# Substitutions in a minibinder against a Burkholderiales ester cyclase

Target ester cyclase: MPNSAENIAITRRLSAAIGNKDFEAIGQLISPNYAHARPGLADTLPSIVPKGPKPADPVQGFLAAIEAVHANFETWHVIVDEEVASGDTVVSRQRIVGRYRYRVEGSSIDKPAFEFPMVVMFKIKDSRVVRVWALGDELGFLKALGIAVPPLRKALP

Starting 89-residue binder: LYFFVYIVFYLLYKQLSKEELEEMVKELDKAKTLEDVFKVMIDFAKKVVGEEPGITVETLKRMYSGYKVDVEEYKENLREFVRNILKNR

Co-folded model of the target and the binder:
Amino acid sequence: MPNSAENIAITRRLSAAIGNKDFEAIGQLISPNYAHARPGLADTLPSIVPKGPKPADPVQGFLAAIEAVHANFETWHVIVDEEVASGDTVVSRQRIVGRYRYRVEGSSIDKPAFEFPMVVMFKIKDSRVVRVWALGDELGFLKALGIAVPPLRKALP
Amino acid sequence: LYFFVYIVFYLLYKQLSKEELEEMVKELDKAKTLEDVFKVMIDFAKKVVGEEPGITVETLKRMYSGYKVDVEEYKENLREFVRNILKNR
Repeated sequence: MPNSAENIAITRRLSAAIGNKDFEAIGQLISPNYAHARPGLADTLPSIVPKGPKPADPVQGFLAAIEAVHANFETWHVIVDEEVASGDTVVSRQRIVGRYRYRVEGSSIDKPAFEFPMVVMFKIKDSRVVRVWALGDELGFLKALGIAVPPLRKALP
Repeated sequence: LYFFVYIVFYLLYKQLSKEELEEMVKELDKAKTLEDVFKVMIDFAKKVVGEEPGITVETLKRMYSGYKVDVEEYKENLREFVRNILKNR
């Protein structure tokens, strides 16, 4: 039986490493077979979040995306609020707290701050994270950045 | 994480002029490879920030490395994305 305290510690270390751009730690904490899923607006609102192809190398895609967000957000902090562990699974209630690097067009707010609450479900195997499923408040994020979401009636066929 | 990256591009491209967005669509039409598409994306982001935007062609290549991408489908998705920004001007 996996040690729940050890599994929680692994997910906390991974979450901290993501916020700190500690790519060496990330590489040690995730499985070579790592897979990530995040359902959200890309499935339902392509006019704001375009559909992209799915990566064949989820590890390299994950690392590159971490680089990209840190390059374009002045701050990007991952805060773990609470966790529940059972078997090989850790469910973590987290927040990303940060600040966009640039001005938003049509806004008087320079470098808008945001908070992105999310739930992350981690699967651990051999003391490494092998799978992540996550769901977050994407609409709240868009609102914090001044992005209007069109009414669903206009988007329906 | 890809969600956040695409929101960055959305916010940057909103700052482009109508003429620049129309040119972006034309340049996407000319692109033949996925790398060409990424070059268009970065070139137009540079127009907004006036410098290297911290997301590079190499960054995008790594996000999709080892992936068999239907380039024409990806181009169409990006054209729709850009045209939506044009429509909301």

The binder's first helix lay along a largely hydrophobic site that included target Phe62, Val69, Trp76, Phe116 and Phe141. Its later helices and loops met the target's Ser47–Ala56 loop and the helix around Ala64. All structures and binding outcomes here were computed, and none was measured in an assay.

Substituted residues always belong to the binder, and the residues they contact belong to the target.

## Phe4→Tyr + Val5→Ala + Ile7→Asn + Arg62→Gln

In helix 1, Phe4 packed against target Trp76, Phe116 and Phe141, Val5 grazed Ala65, and Ile7 met Phe141 and Leu142. Arg62, in helix 4, formed a salt bridge with target Glu67. This design was predicted to weaken binding greatly and gave no reliable pose. Lost hydrophobic packing or charge pairing may have contributed.

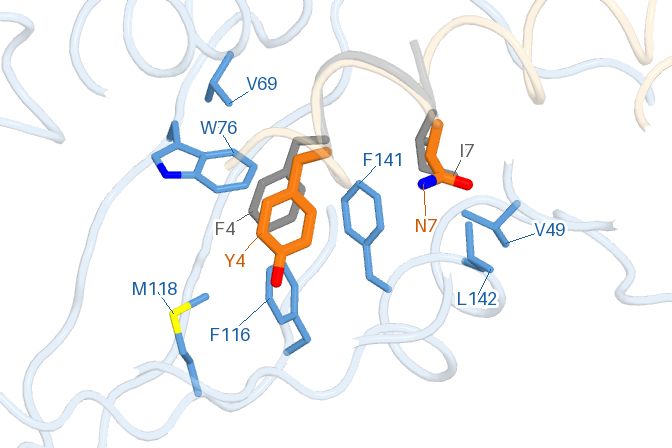
Phe4→Tyr and Ile7→Asn near target Trp76, Phe116 and Phe141, with old side chains gray, new ones orange and target residues blue. Only one of the repeated predictions is pictured each time, with dashes for its possible hydrogen bonds; the text follows the consensus of the predictions, so the two can differ.

## Phe3→Arg + Ile7→Met

Phe3 lay against target Val49, Glu138 and Phe141, which Ile7 also touched. Predicted binding weakened. Arg3 paired with Glu138 and Met7 retained Phe141, but the new salt bridge apparently did not offset the changes in packing.

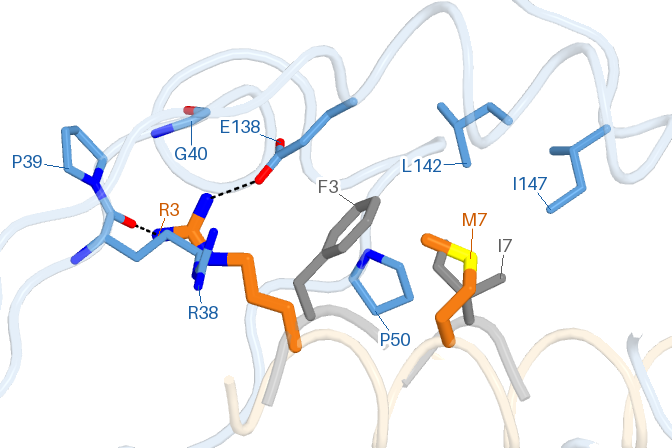
Phe3→Arg and Ile7→Met near target Arg38, Glu138 and Leu142.

## Leu1→Phe + Phe3→Val

N-terminal Leu1 touched target Phe62, Ala65, Ile66 and Val69, while Phe3 met Val49 and Phe141. The pair was predicted to strengthen binding and became the running best. Phe1 additionally reached Ile18 and Trp76, whereas Val3 touched only Arg38. Better filling of the hydrophobic pocket at position 1 was a plausible reason, though untested alone.

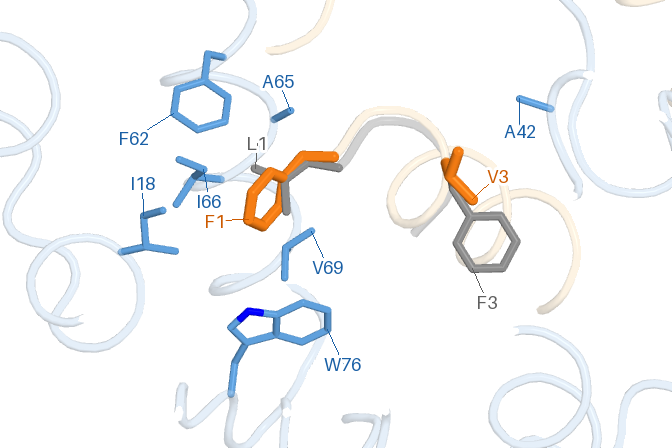
Leu1→Phe and Phe3→Val with target Ile18, Phe62 and Trp76.

## Leu11→His + Ile55→Tyr

Leu11, in helix 1, sat among target Tyr100, Val104, Leu145 and Ile147, and loop residue Ile55 met Ala68 and Asn72. The prediction was for much weaker binding. His11 hydrogen-bonded to Tyr100 and Tyr55 to Asn72, but His11 lost Val104 and Leu145. A polar ring probably suited that oily cluster poorly.

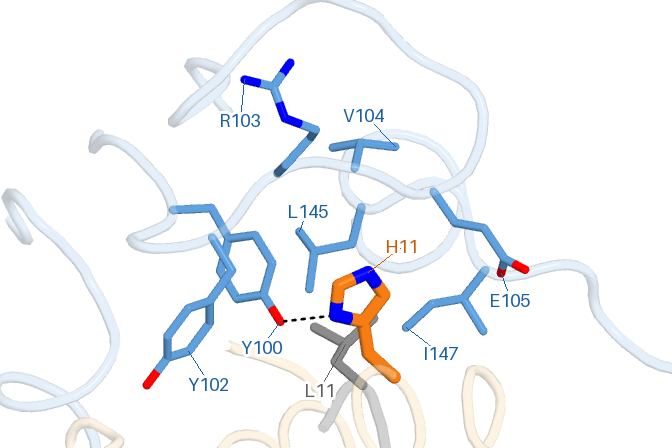
Leu11→His among target Tyr100, Val104, Leu145 and Ile147.

## Phe4→Leu + Arg62→Tyr + Tyr67→Met + Tyr74→Ala

Phe4 contacted the target's aromatic cluster and Arg62 its Glu67. Tyr67, in a loop, and Tyr74, in helix 5, both touched target Pro53. Modelled binding weakened sharply. The pose shifted, Leu4 lost the aromatic partners, the salt bridge disappeared and Phe1 lost much of its pocket, suggesting that several anchors had loosened together.

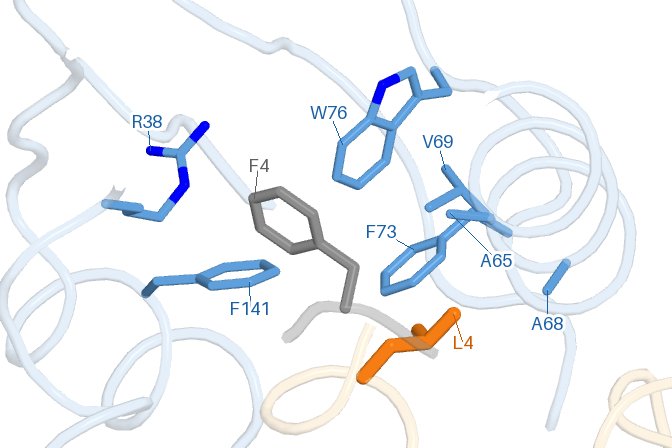
Phe4→Leu near target Ala68, Val69, Trp76 and Phe141.

## Gln15→Thr + Ile55→Leu

Gln15, in helix 1, hydrogen-bonded to the backbone of target Arg103, and Ile55 touched Ala68 and Asn72. Predicted binding was essentially unchanged, and the running best stayed. Thr15 lacked the hydrogen bond and Leu55 kept only Ala68, so neither lost contact seemed essential.

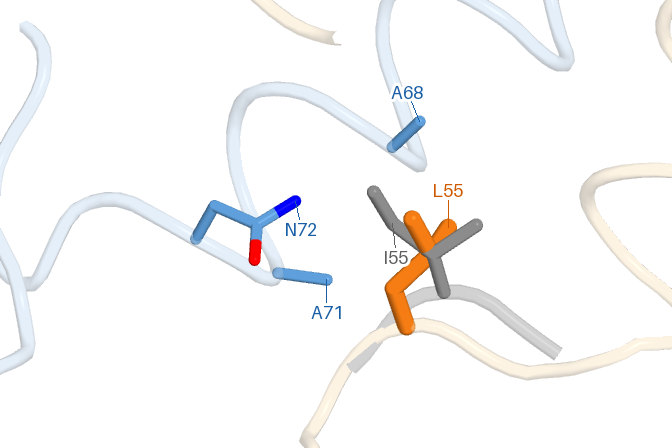
Ile55→Leu beside target Ala68, Ala71 and Asn72.

## Phe4→Trp + Val5→Leu + Tyr10→Arg + Met63→Asp

Phe4 occupied the aromatic cluster, Val5 touched target Ala65, Tyr10 met Ile48 and Ile147, and Met63, in helix 4, rested on Ala64. Together these substitutions were predicted to weaken binding severely. No dependable pose emerged, perhaps because of added bulk or new charges facing nonpolar surfaces.

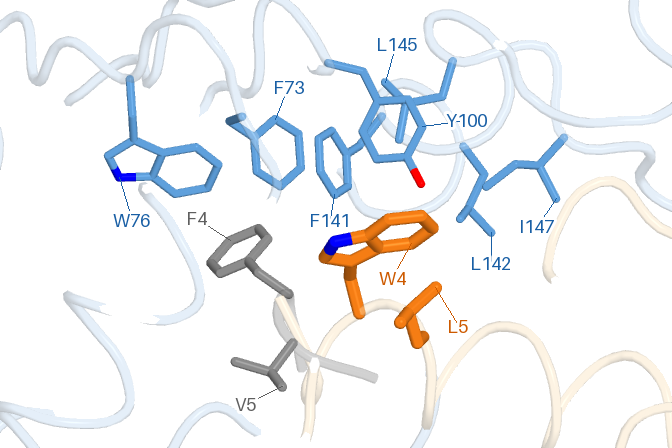
Phe4→Trp and Val5→Leu near target Phe73, Trp76 and Phe141.

## Phe1→Leu + Val8→Leu

Phe1 filled the pocket by target Ile18 and Trp76, and Val8, in helix 1, touched Asn72 and Phe73. A large loss of binding was predicted. Leu1 no longer reached Ile18, Val69 or Trp76, while Leu8 added Tyr100. This fitted a preference for Phe1, although the bulkier Leu8 could also have mattered.

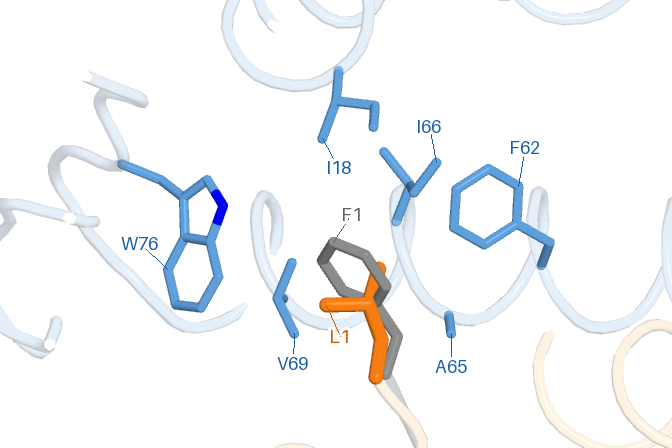
Phe1→Leu with target Ile18, Phe62, Val69 and Trp76.

## Phe1→Asn + Ile7→Phe

Phe1 held the same pocket, and Ile7 touched target Phe141. Binding was predicted to weaken. Asn1 traded all its pocket packing for a hydrogen bond to Arg38. Phe7 spread onto Leu41, Ile48, Val49 and Leu142, which seemingly did not make up the loss.

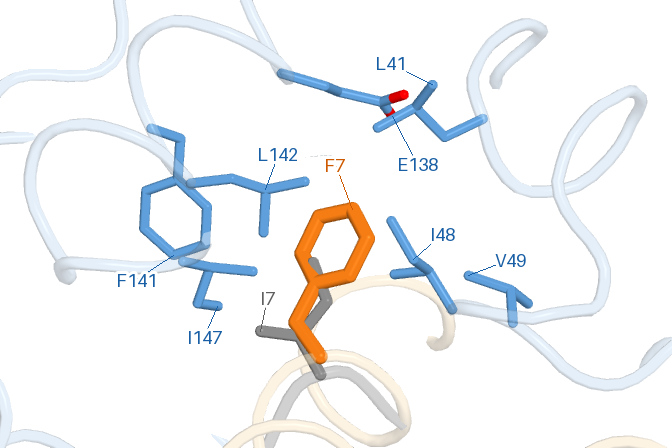
Ile7→Phe among target Leu41, Ile48, Val49 and Phe141.

## Gln15→Glu + Arg62→Glu

Gln15 touched target Arg103 and Glu105, and Arg62 paired with Glu67. Computed binding fell steeply, with no trustworthy pose. Each new carboxylate replaced a residue beside a target glutamate, making repulsion a likely cause.

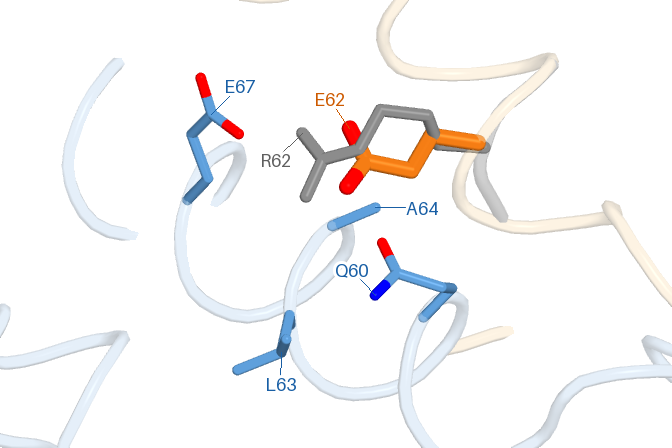
Arg62→Glu near target Gln60 and Glu67, with the variant laid onto the earlier design's pose.

## Phe4→Val + Tyr6→Phe + Leu11→Phe + Tyr74→Lys

Phe4's partners included target Arg38 and Phe116, and Leu11's included Leu145. Tyr6 touched target Val49 and Pro50, and Tyr74 touched Pro53. This design was predicted to bind far more weakly. Val4 lost Arg38 and Phe116, Phe6 moved toward Leu45, Phe11 lost Leu145 and Lys74 barely reached the target. Poorer fit at several points was the probable cost.

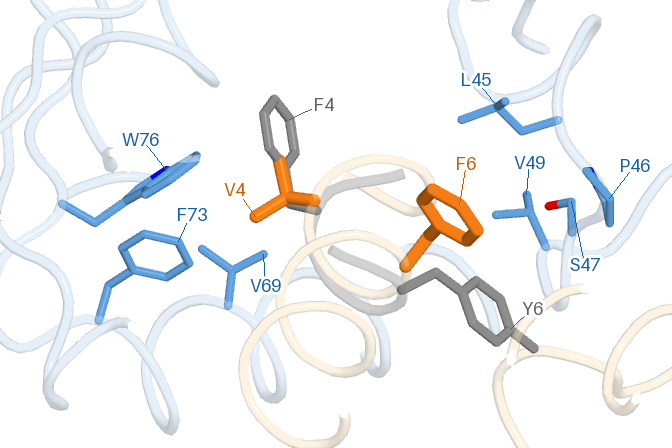
Phe4→Val and Tyr6→Phe near target Leu45, Val49 and Trp76.

## Ile7→Thr + Leu12→Val + Arg62→Trp + Tyr64→Phe

In helix 1, Ile7 met target Phe141 and Leu12 brushed Tyr102. In helix 4, Arg62 paired with Glu67 and Tyr64 lay on Pro53. The substitutions were predicted to weaken binding considerably. Thr7 hydrogen-bonded to Tyr100, while Val12 and Phe64 changed little. Trp62 could not form the salt bridge and Phe1 lost Ile18, either of which may have hurt.

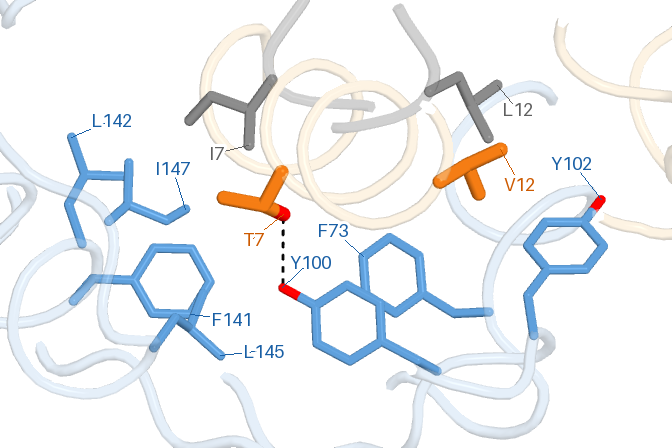
Ile7→Thr and Leu12→Val near target Tyr100, Tyr102 and Phe141.

## Val3→Trp + Leu12→Ile + Lys14→Phe + Tyr67→Glu

Val3 touched target Arg38, Leu12 and Lys14 grazed Tyr102 and Glu105 respectively, and Tyr67 packed on Pro53 and Pro55. Weaker binding was predicted. Trp3 gained broad packing, including Phe116 and Phe141, Ile12 and Phe14 remained marginal, and Glu67 lost both prolines. The contacts did not clearly explain the decline.

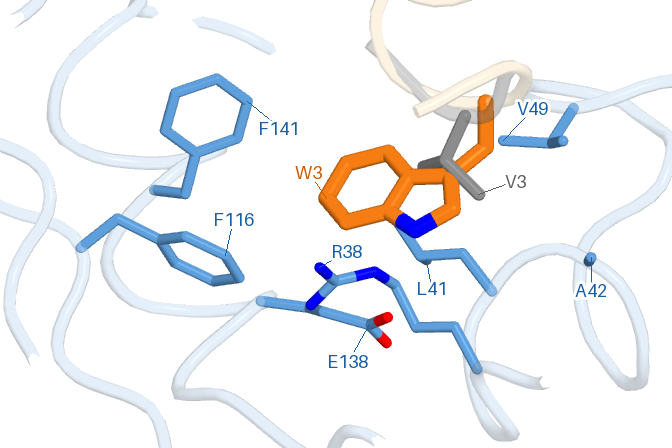
Val3→Trp among target Arg38, Leu41, Phe116 and Phe141.

## Leu12→Met + Pro53→Val + Phe81→Trp + Asn84→His

Leu12 barely reached target Tyr102, and binder loop residue Pro53 had no steady partner. In helix 5, Phe81 met target Ser47, Ile48 and Pro50, and Asn84 met Ser47. Predicted binding strengthened, making this the running best. Met12 packed on Tyr102, His84 kept Ser47, and Trp81 retained its packing while hydrogen-bonding to the Ile48 backbone. Near Val53, the binder's backbone gained hydrogen bonds to Tyr102 and Asn72. Any of these gains could have helped.

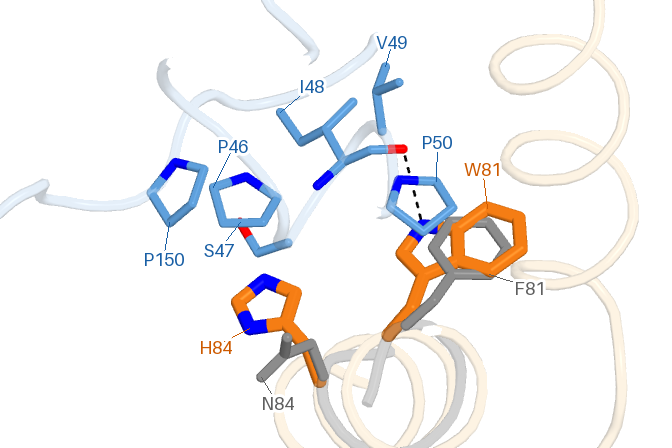
Phe81→Trp and Asn84→His against target Ser47, Ile48 and Pro50.

## Lys14→Thr + Val49→Ile + Arg62→Ser + Trp81→Lys

Lys14 grazed target Glu105, binder Val49 in helix 3 touched Tyr102, Arg62 paired with Glu67, and Trp81 held Ile48 and Pro50. The design was predicted to weaken binding substantially. In a shifted pose, Ser62 lost the salt bridge, Lys81 moved to Thr44–Pro46, Ile49 moved to Val104, and Phe4 left Trp76 and Phe116. Removing two outer anchors may have unseated helix 1.

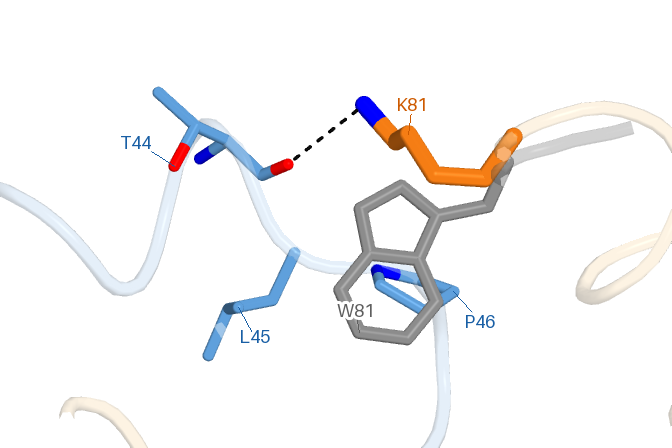
Trp81→Lys near target Thr44, Leu45 and Pro46, with the old binder laid onto the new pose.

## Val3→Phe + Phe4→Tyr + Ile42→Val + Tyr67→Ala

Val3 made only glancing contacts, Phe4 met target Arg38 and the aromatic cluster, and Ile42 in helix 3 had no steady partner. Tyr67 touched target Pro55 and Ala56. This set was predicted to strengthen binding and became the running best. Phe3 regained Val49, Glu138 and Phe141, and Tyr4 kept its packing while hydrogen-bonding to Arg38. Those gains plausibly outweighed Ala67's reduced contact. They also suggested that Tyr4 alone had not caused the first design's predicted loss.

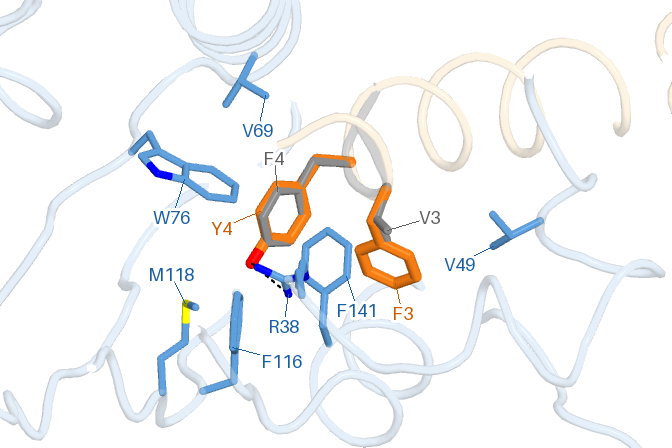
Phe4→Tyr and Val3→Phe with target Arg38, Val49, Trp76 and Phe141.

## Tyr6→Leu + Tyr10→Leu + Val49→Gly + Tyr64→Met

The three tyrosines covered the target loop at Ile48, Pro50, Pro53 and Pro55, and binder Val49 touched Tyr102. Modelled binding was much weaker. The pose moved, Leu6 and Met64 changed partners, Leu10 kept only Ile147 and Gly49 lost contact. Flat rings probably fitted this proline-rich loop better, and glycine may have destabilized helix 3.

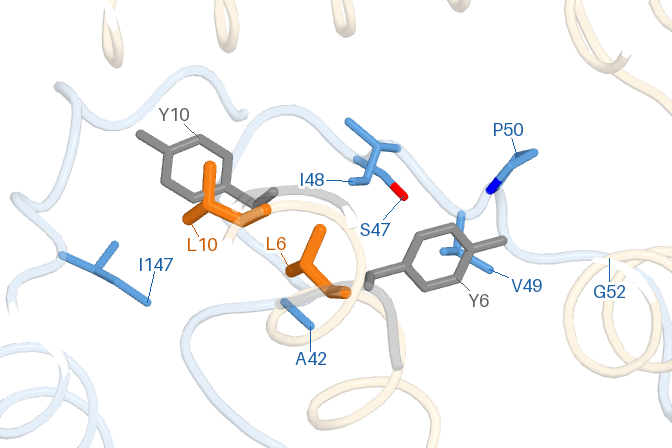
Tyr6→Leu and Tyr10→Leu near target Ile48, Pro50 and Ile147.

## What the target wants from a binder

The best design overall came from Val3→Phe + Phe4→Tyr + Ile42→Val + Tyr67→Ala. It also carried Phe1, Met12, Val53, Trp81 and His84, and was predicted to bind far more strongly than the start, with a confidently modelled interface.

Final binder: FYFYVYIVFYLMYKQLSKEELEEMVKELDKAKTLEDVFKVMVDFAKKVVGEEVGITVETLKRMYSGAKVDVEEYKENLREWVRHILKNR

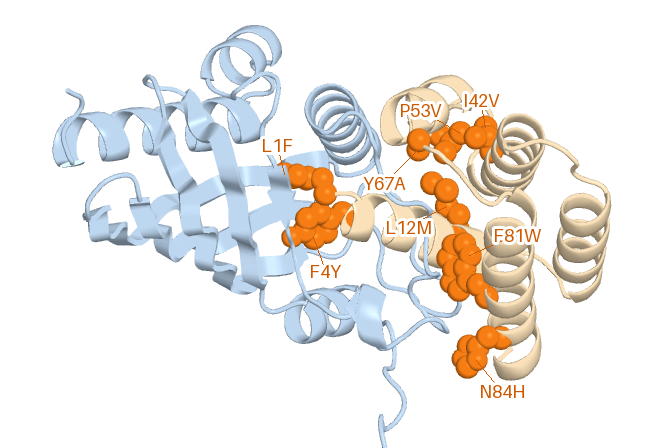
The final complex, with the target pale blue, the binder pale orange and side chains that differ from the start as orange spheres.

Because substitutions came in groups, individual preferences remained inferences. The predictions favored an aromatic N-terminus: Phe1 in the pocket by target Ile18 and Trp76, Phe3 against Phe141, and Tyr4 packing in the aromatic cluster while bonding to Arg38. Further along helix 1, they favored aliphatic Ile7 and Leu11 against the target's Phe141–Ile147 region, and Met12 on Tyr102.

Elsewhere, they favored positive Arg62 opposite target Glu67, since every design replacing it was predicted to bind far more weakly. Aromatic binder residues 6, 10, 64, 74 and 81 suited the target's proline-rich loop, with Trp81 adding a backbone hydrogen bond.

The predictions disfavored shrinking the aromatic anchors at positions 1 and 4, placing acids beside target Glu67 and Glu105, and trading hydrophobic packing for polar contacts. New hydrogen bonds appeared most useful when the existing packing survived.